# Fitting an antibody to a Listeria VRR-NUC protein

A tryptophan on a helix stands out in this site on a VRR-NUC domain-containing protein from Listeria. Both chains of the starting antibody Fv gather around it.

Target sequence: MLEKDIESYLKGKVEKHGGVYLKFTSPGNSGVPDRLVILRRRTIYVELKKPGETLRPKQEYWAKKLRKLGHTVYVIDSKWQVDAFIKNEVLRK

Starting antibody: VH: QVQLQESGPGLVKPSQTLSLTCSFSGFSLDSFSEHSGWIRQPSGKGLEWLAHIFATGATLYNPSLKSRLTISKDTSKNQVSLKITSVTAADTAVYFCAHSRPSGSHLKYWGQGTLVTVSS VL: DIQMTQSTSSLSASVGDRVTITCRASQSADSETNWYQQKPGKAVKLLIYYTSNLASGVPSRFSGSGSGTDYTLTISSLQQEDFATYFCQQGPGTTATFGQGTKLEIK

Co-folded model of the target and the binder:
Amino acid sequence: MLEKDIESYLKGKVEKHGGVYLKFTSPGNSGVPDRLVILRRRTIYVELKKPGETLRPKQEYWAKKLRKLGHTVYVIDSKWQVDAFIKNEVLRK
Amino acid sequence: QVQLQESGPGLVKPSQTLSLTCSFSGFSLDSFSEHSGWIRQPSGKGLEWLAHIFATGATLYNPSLKSRLTISKDTSKNQVSLKITSVTAADTAVYFCAHSRPSGSHLKYWGQGTLVTVSS
Amino acid sequence: DIQMTQSTSSLSASVGDRVTITCRASQSADSETNWYQQKPGKAVKLLIYYTSNLASGVPSRFSGSGSGTDYTLTISSLQQEDFATYFCQQGPGTTATFGQGTKLEIK
């Protein structure tokens, strides 16, 4: 299973439920989460990984920093995590 | 070394709430890429998945049981817990906790299981 | 949600045999099928993850394959310690279901 397969699944599910799925970059700030999921009154940071991969040190630094400021950060490396994300964040109400 | 230990009541009366705790050693539950779950096995039968909780606190439940199940995580105690409300004899089983890190859809580490009997 | 069916509840074989255990998903499983081994009195052990990846410490005589709805676990040359119950497990969707198990017994 490739990262692109997980991304296609996530993007399709987010858009199916009316969310916005965007690439996120910050020039000069390596390791920021690479995707945004924008929902009604909420923006969620997402880091996509191949199955079994974890955050690199710079990615972990940014994930911790964002979480400390009250933002939601997901690390997704499986379609099962996508389904949990959709159920808990997109279908929340 | 990663180790999981289930703790439960042993015996529970019908209609009560069953509470189970899984204690972890050899790692911390505060990572970004992990998941934990509960699985049960009635005597002489197969494995039945109950619930999962992910690093972020997101949850998934077995839909046939979902109204009775609550999975939770306490990172300060390095524990994952399961509650099952309104138990009946059908809930008699060995209960396993399981965990994977890094994450994925598989369960790499398993506890030895704890028997819970539901009886009057 | 996906149901996992292991149509064979028990299978008899001899040491040295090639053994194949099958698992069928009720709809496409996207290769997120895992295999586990359970022996009486022992912890459940992960064998294969994501259809074909061998878990750490698992002997190379174990292999997995499949796609879509059909998945298999193969033991190329059965050893005495391989007599156990084998479960497939599926993750896609909102559930993580196990097959019913296949008990591998000494002939």

Antibody residues carry H: (heavy) or L: (light), while target residues, such as that tryptophan, Trp80, have no prefix. Numbering is sequential along each chain. No experiments back these structures or binding outcomes; all are computed predictions. Each mutant is compared with the parent sequence, the best design so far, which changes only when a mutation is kept.

## CDR-H1 and CDR-H2

Problem: Is H:A58F a predicted gain, loss, or neutral change for binding?

Solution: Loss. H:Ala58 in CDR-H2 rests against Tyr74 and Asn88. Phenylalanine trades Tyr74 for Lys87, and the neighbouring H:Thr59 loses its backbone hydrogen bond to Asn88. Despite new contacts elsewhere, the ring seems to unseat this loop.

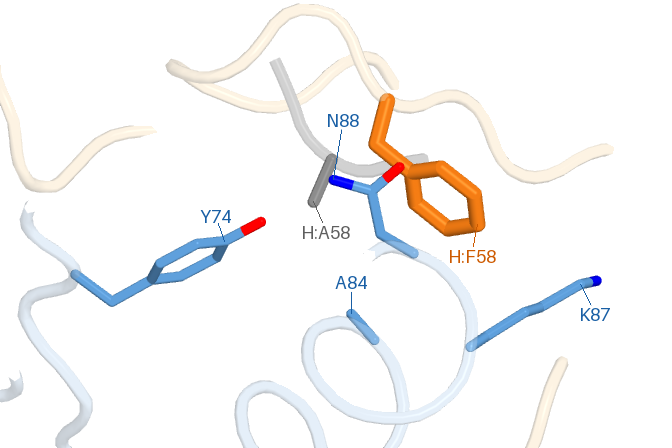
H:A58F, with the old side chain gray, the new one orange, and target residues Tyr74, Ala84, Lys87 and Asn88 blue. Each close-up shows one of several predicted models, with close polar atoms joined by dashes; the text follows the consensus of the predictions, so the two can differ.

Problem: Would H:D30E be expected to help or hurt the interaction?

Solution: Hurt. H:Asp30 in CDR-H1 grazes Arg67, whereas glutamate finds no lasting partner, and contacts elsewhere with Tyr74 and Val75 disappear. The charge is unchanged, so the extra length may be responsible.

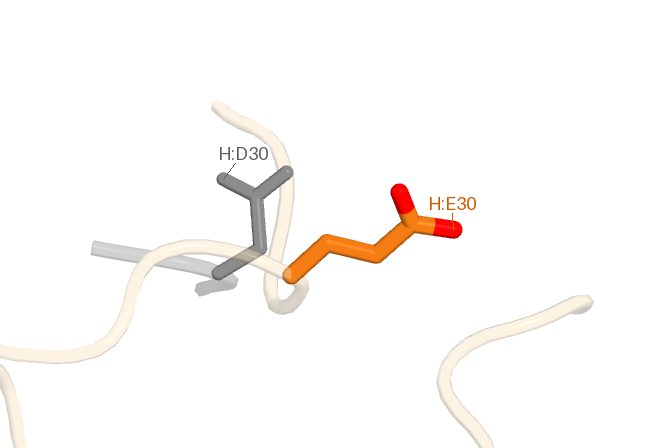
H:D30E, with no target residue near enough to show.

Problem: Does H:S33Y hurt or help predicted binding?

Solution: It hurts. H:Ser33 only brushes Glu53, Val75 and Asp77. Tyrosine settles against hydrophobic Leu55 and Val75, but the light chain loses packing with Lys79 and Trp80, which may outweigh that benefit.

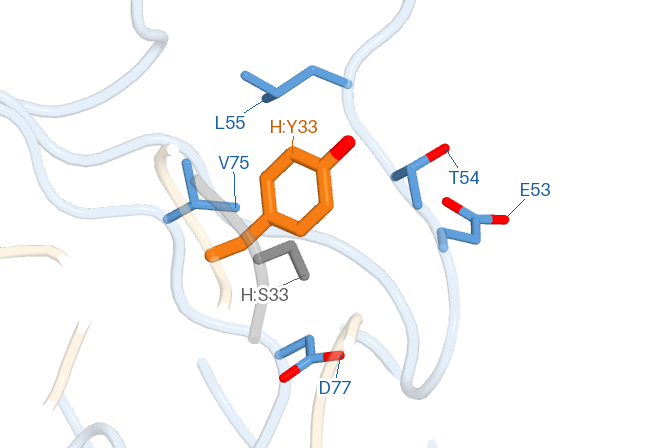
H:S33Y beside Glu53, Leu55, Val75 and Asp77.

Problem: For modelled binding, is H:A58K a gain, a loss, or neutral?

Solution: Loss. Lysine keeps Asn88 and reaches Glu89, but leaves Tyr74 and brings its positive charge near Arg92. As with phenylalanine, the H:Thr59 hydrogen bond goes, suggesting that size matters here beyond any repulsion.

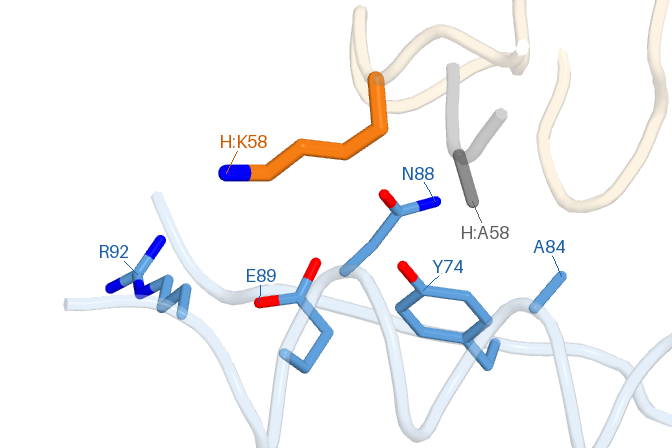
H:A58K among Tyr74, Asn88, Glu89 and Arg92.

## CDR-H3 and the surrounding loops

Problem: Is H:G104R predicted to help or hurt the interaction?

Solution: Hurt. H:Gly104 in CDR-H3 makes a backbone hydrogen bond to Asp77. Arginine merely skims Asp77 and Trp80, and CDR-L1 loses contacts with Met1 and Lys79. The loop may need glycine's small size or flexibility.

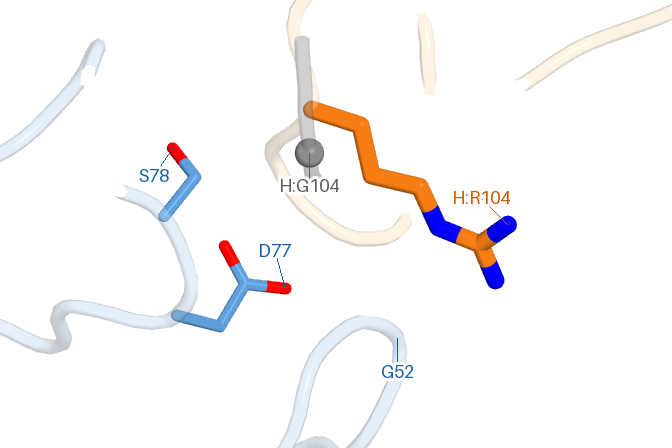
H:G104R near Gly52, Asp77 and Ser78.

Problem: Does H:A55D hurt or help computed binding?

Solution: It helps. H:Ala55 in CDR-H2 has no stable partner, while aspartate forms a salt bridge with Arg67. Elsewhere, L:Thr94 meets Asp83, and some packing with Thr54, Trp80 and Gln81 is lost. The new charge pair probably outweighs those losses. The mutation is kept.

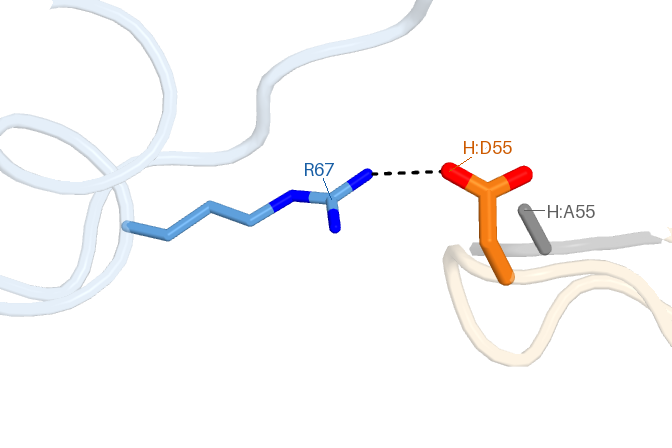
H:A55D alongside Arg67.

Problem: Is the double mutant H:S103P/L:G91A a gain, a loss, or neutral for predicted binding?

Solution: Gain. In CDR-H3, proline gives up serine's hydrogen bond to Gln81 but lies against both Asp77 and Gln81. In CDR-L3, alanine replaces glycine's backbone hydrogen bond to Trp80 with packing, and nearby L:Gly93 loses its bond to Asp83. Both mutations restrict backbone motion and may steady their loops, though neither can be credited alone. Both join the parent sequence.

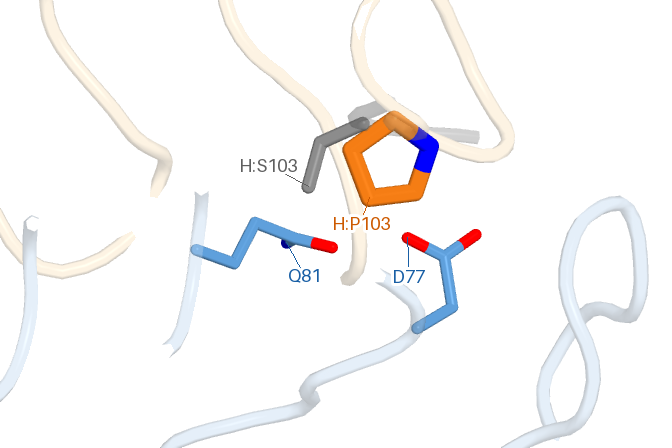
H:S103P with Asp77 and Gln81.

Problem: Would H:A58M/H:L60I help or hurt the modelled interaction?

Solution: Hurt, by a wide margin. Methionine keeps alanine's partners and adds Ala84, while isoleucine meets Trp80 and Ala84 as leucine does. H:Phe54 loses Gln81, but these contacts hardly explain so large a drop. Crowding at H:58 would fit the earlier mutants, although the branched isoleucine could also contribute.

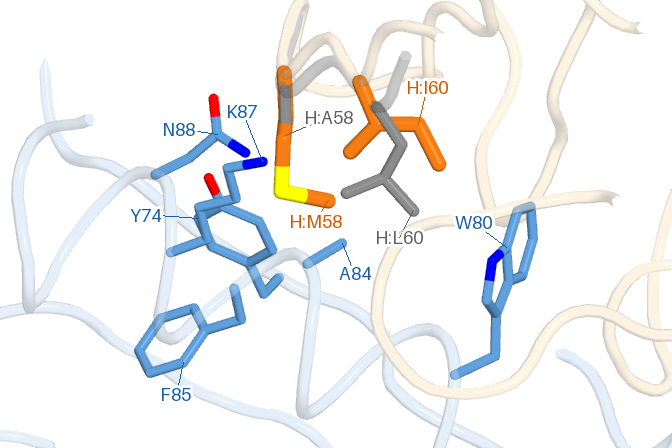
H:A58M/H:L60I amid Tyr74, Trp80, Ala84 and Asn88.

Problem: Is H:F32I expected to hurt or help binding?

Solution: It helps. In CDR-H1, isoleucine retains phenylalanine's contacts with Leu55, Ala63, Lys64 and Arg67, dropping only Glu60. With no contact added, the reason is uncertain; a compact aliphatic group may fit this helix face more comfortably. The mutation carries forward.

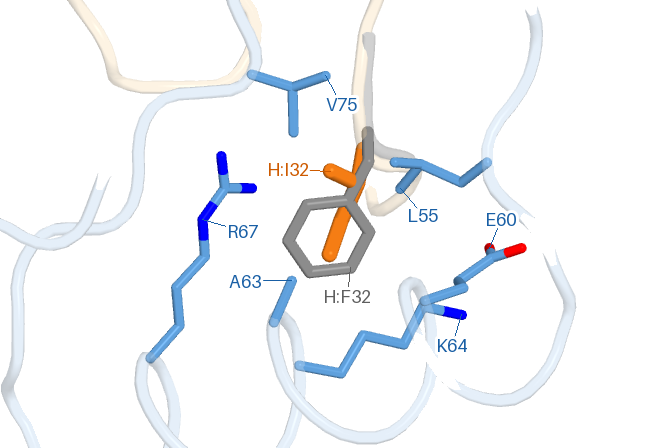
H:F32I beside Leu55, Glu60, Ala63, Lys64 and Arg67.

## The light-chain loops and CDR-H3

Problem: Does L:G93L count as a gain, a loss, or neutral in computed binding?

Solution: Neutral. L:Gly93 in CDR-L3 lightly touches Trp80 and Asp83. Leucine makes a backbone hydrogen bond to Trp80, and H:Gly104 gains one to Ser78, without evident benefit. Glycine stays.

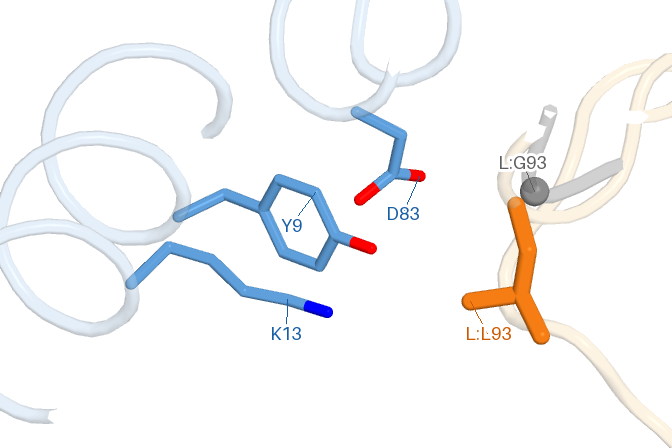
L:G93L near Tyr9, Lys13 and Asp83.

Problem: Would H:P103Y help or hurt the predicted interaction?

Solution: Hurt. Tyrosine keeps Gln81 but exchanges Asp77 for Val75. Its bulk, or the loss of proline's backbone constraint, may suit CDR-H3 less well.

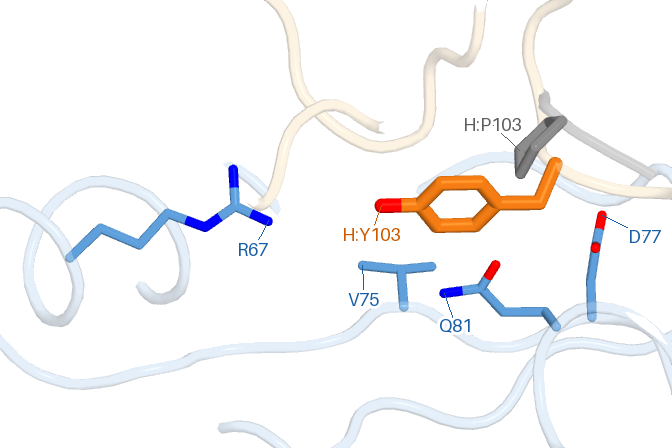
H:P103Y with Arg67, Val75, Asp77 and Gln81.

Problem: Does L:G93Q hurt or help modelled binding?

Solution: Neither. Like leucine, glutamine replaces glycine's glancing contacts with a backbone hydrogen bond to Trp80. Its polar side chain apparently adds little, and the parent sequence stands.

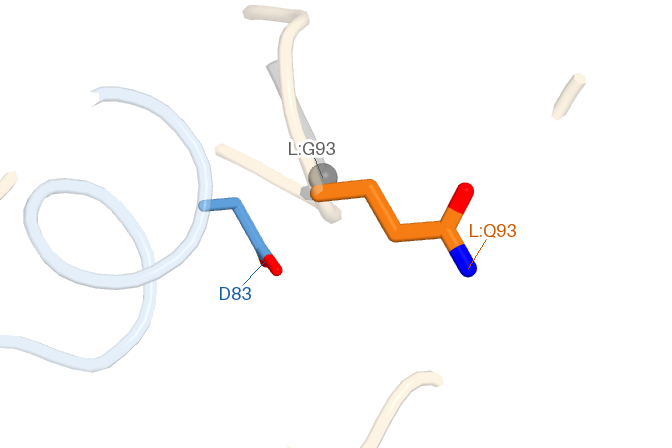
L:G93Q next to Asp83.

Problem: Which label fits the predicted binding of L:G93R: gain, loss, or neutral?

Solution: Neutral. Arginine gives up glycine's faint contacts and approaches the similarly charged Lys13 at no clear cost. The position seems tolerant of varied chemistry, and glycine remains.

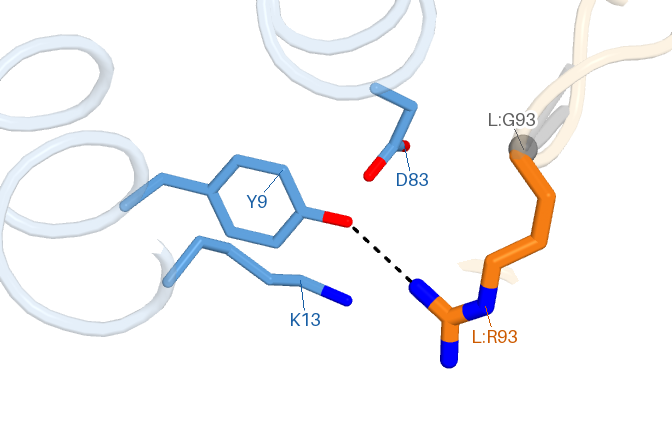
L:G93R with Tyr9, Lys13 and Asp83.

Problem: Should we expect H:G104K to help or hurt the interaction?

Solution: Hurt, severely. Lysine leans on Gly52 and loses glycine's backbone bond to Asp77. Neither it nor arginine forms a salt bridge with that aspartate, suggesting that long, positive side chains fit poorly here.

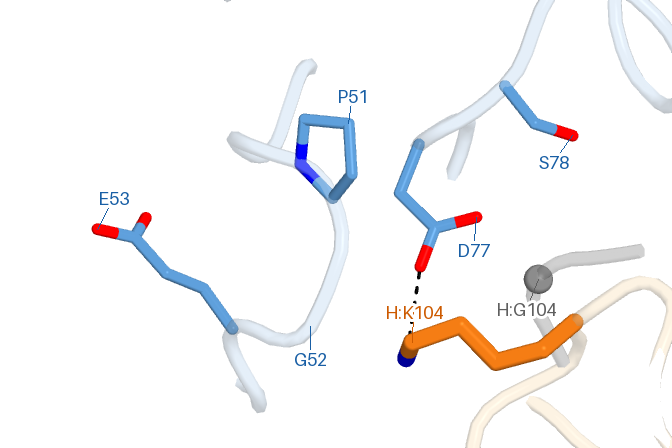
H:G104K among Pro51, Gly52, Glu53, Asp77 and Ser78.

Problem: Is L:N53R predicted to hurt or help binding?

Solution: It helps. L:Asn53 in CDR-L2 has no regular contact, and arginine just reaches Pro51 and Gly52. Meanwhile, H:Pro102 settles against Asp77 as H:Gly104 loses its bond there, so that bond appears dispensable. These modest shifts do not clearly explain the improvement. The mutation is kept.

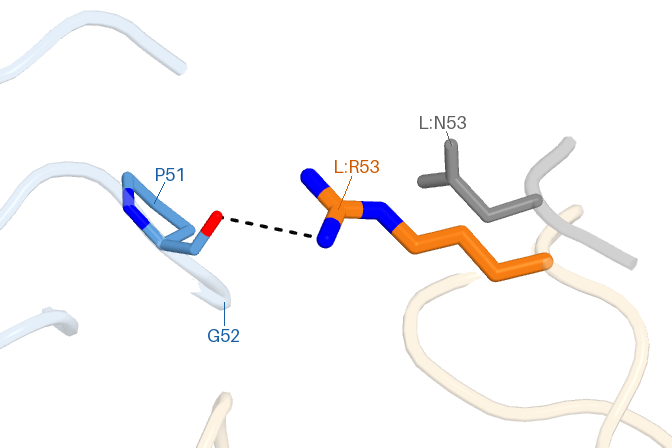
L:N53R near Pro51 and Gly52.

## The whole interface

The best design combines H:F32I/H:A55D/H:S103P with L:N53R/L:G91A. It is predicted to bind far better than the starting antibody, through a confidently modelled interface.

Final antibody: VH: QVQLQESGPGLVKPSQTLSLTCSFSGFSLDSISEHSGWIRQPSGKGLEWLAHIFDTGATLYNPSLKSRLTISKDTSKNQVSLKITSVTAADTAVYFCAHSRPPGSHLKYWGQGTLVTVSS VL: DIQMTQSTSSLSASVGDRVTITCRASQSADSETNWYQQKPGKAVKLLIYYTSRLASGVPSRFSGSGSGTDYTLTISSLQQEDFATYFCQQAPGTTATFGQGTKLEIK

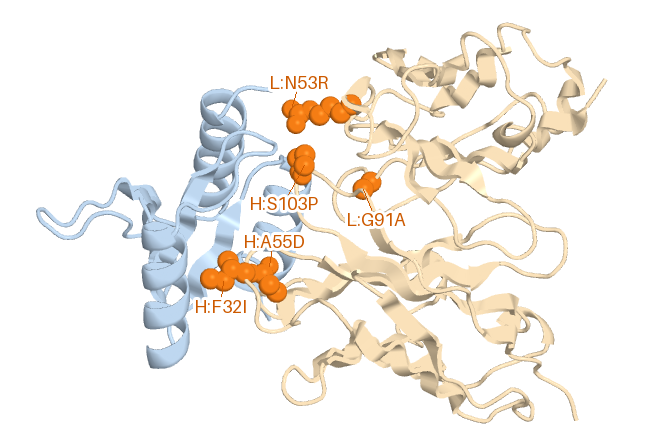
The final complex, with the target pale blue, the antibody pale orange, and side chains changed from the start as orange spheres.

The predictions favor surrounding Trp80 with rings and compact side chains: H:His35, H:His52, H:Phe54, H:Leu60, H:Ser105 and L:Ala91. On the helix bearing Arg67, they favor aliphatic H:Ile32 for packing and acidic H:Asp55 for a salt bridge. Another acid, L:Asp30, pairs with Lys79, while small H:Ala58 lies between hydrogen bonds from H:Thr56 to Tyr74 and H:Thr59 to Asn88.

Near Pro51 and Gly52, the preferred residues are L:Arg53 and H:Pro103, which ends up against that loop, although proline's advantage over serine is seen only together with L:Ala91. L:93 accepts several side chains without benefit. The predictions argue against bulk at H:58, tyrosine at H:33 or H:103, lengthening H:Asp30, and replacing H:Gly104 with a long, positive side chain.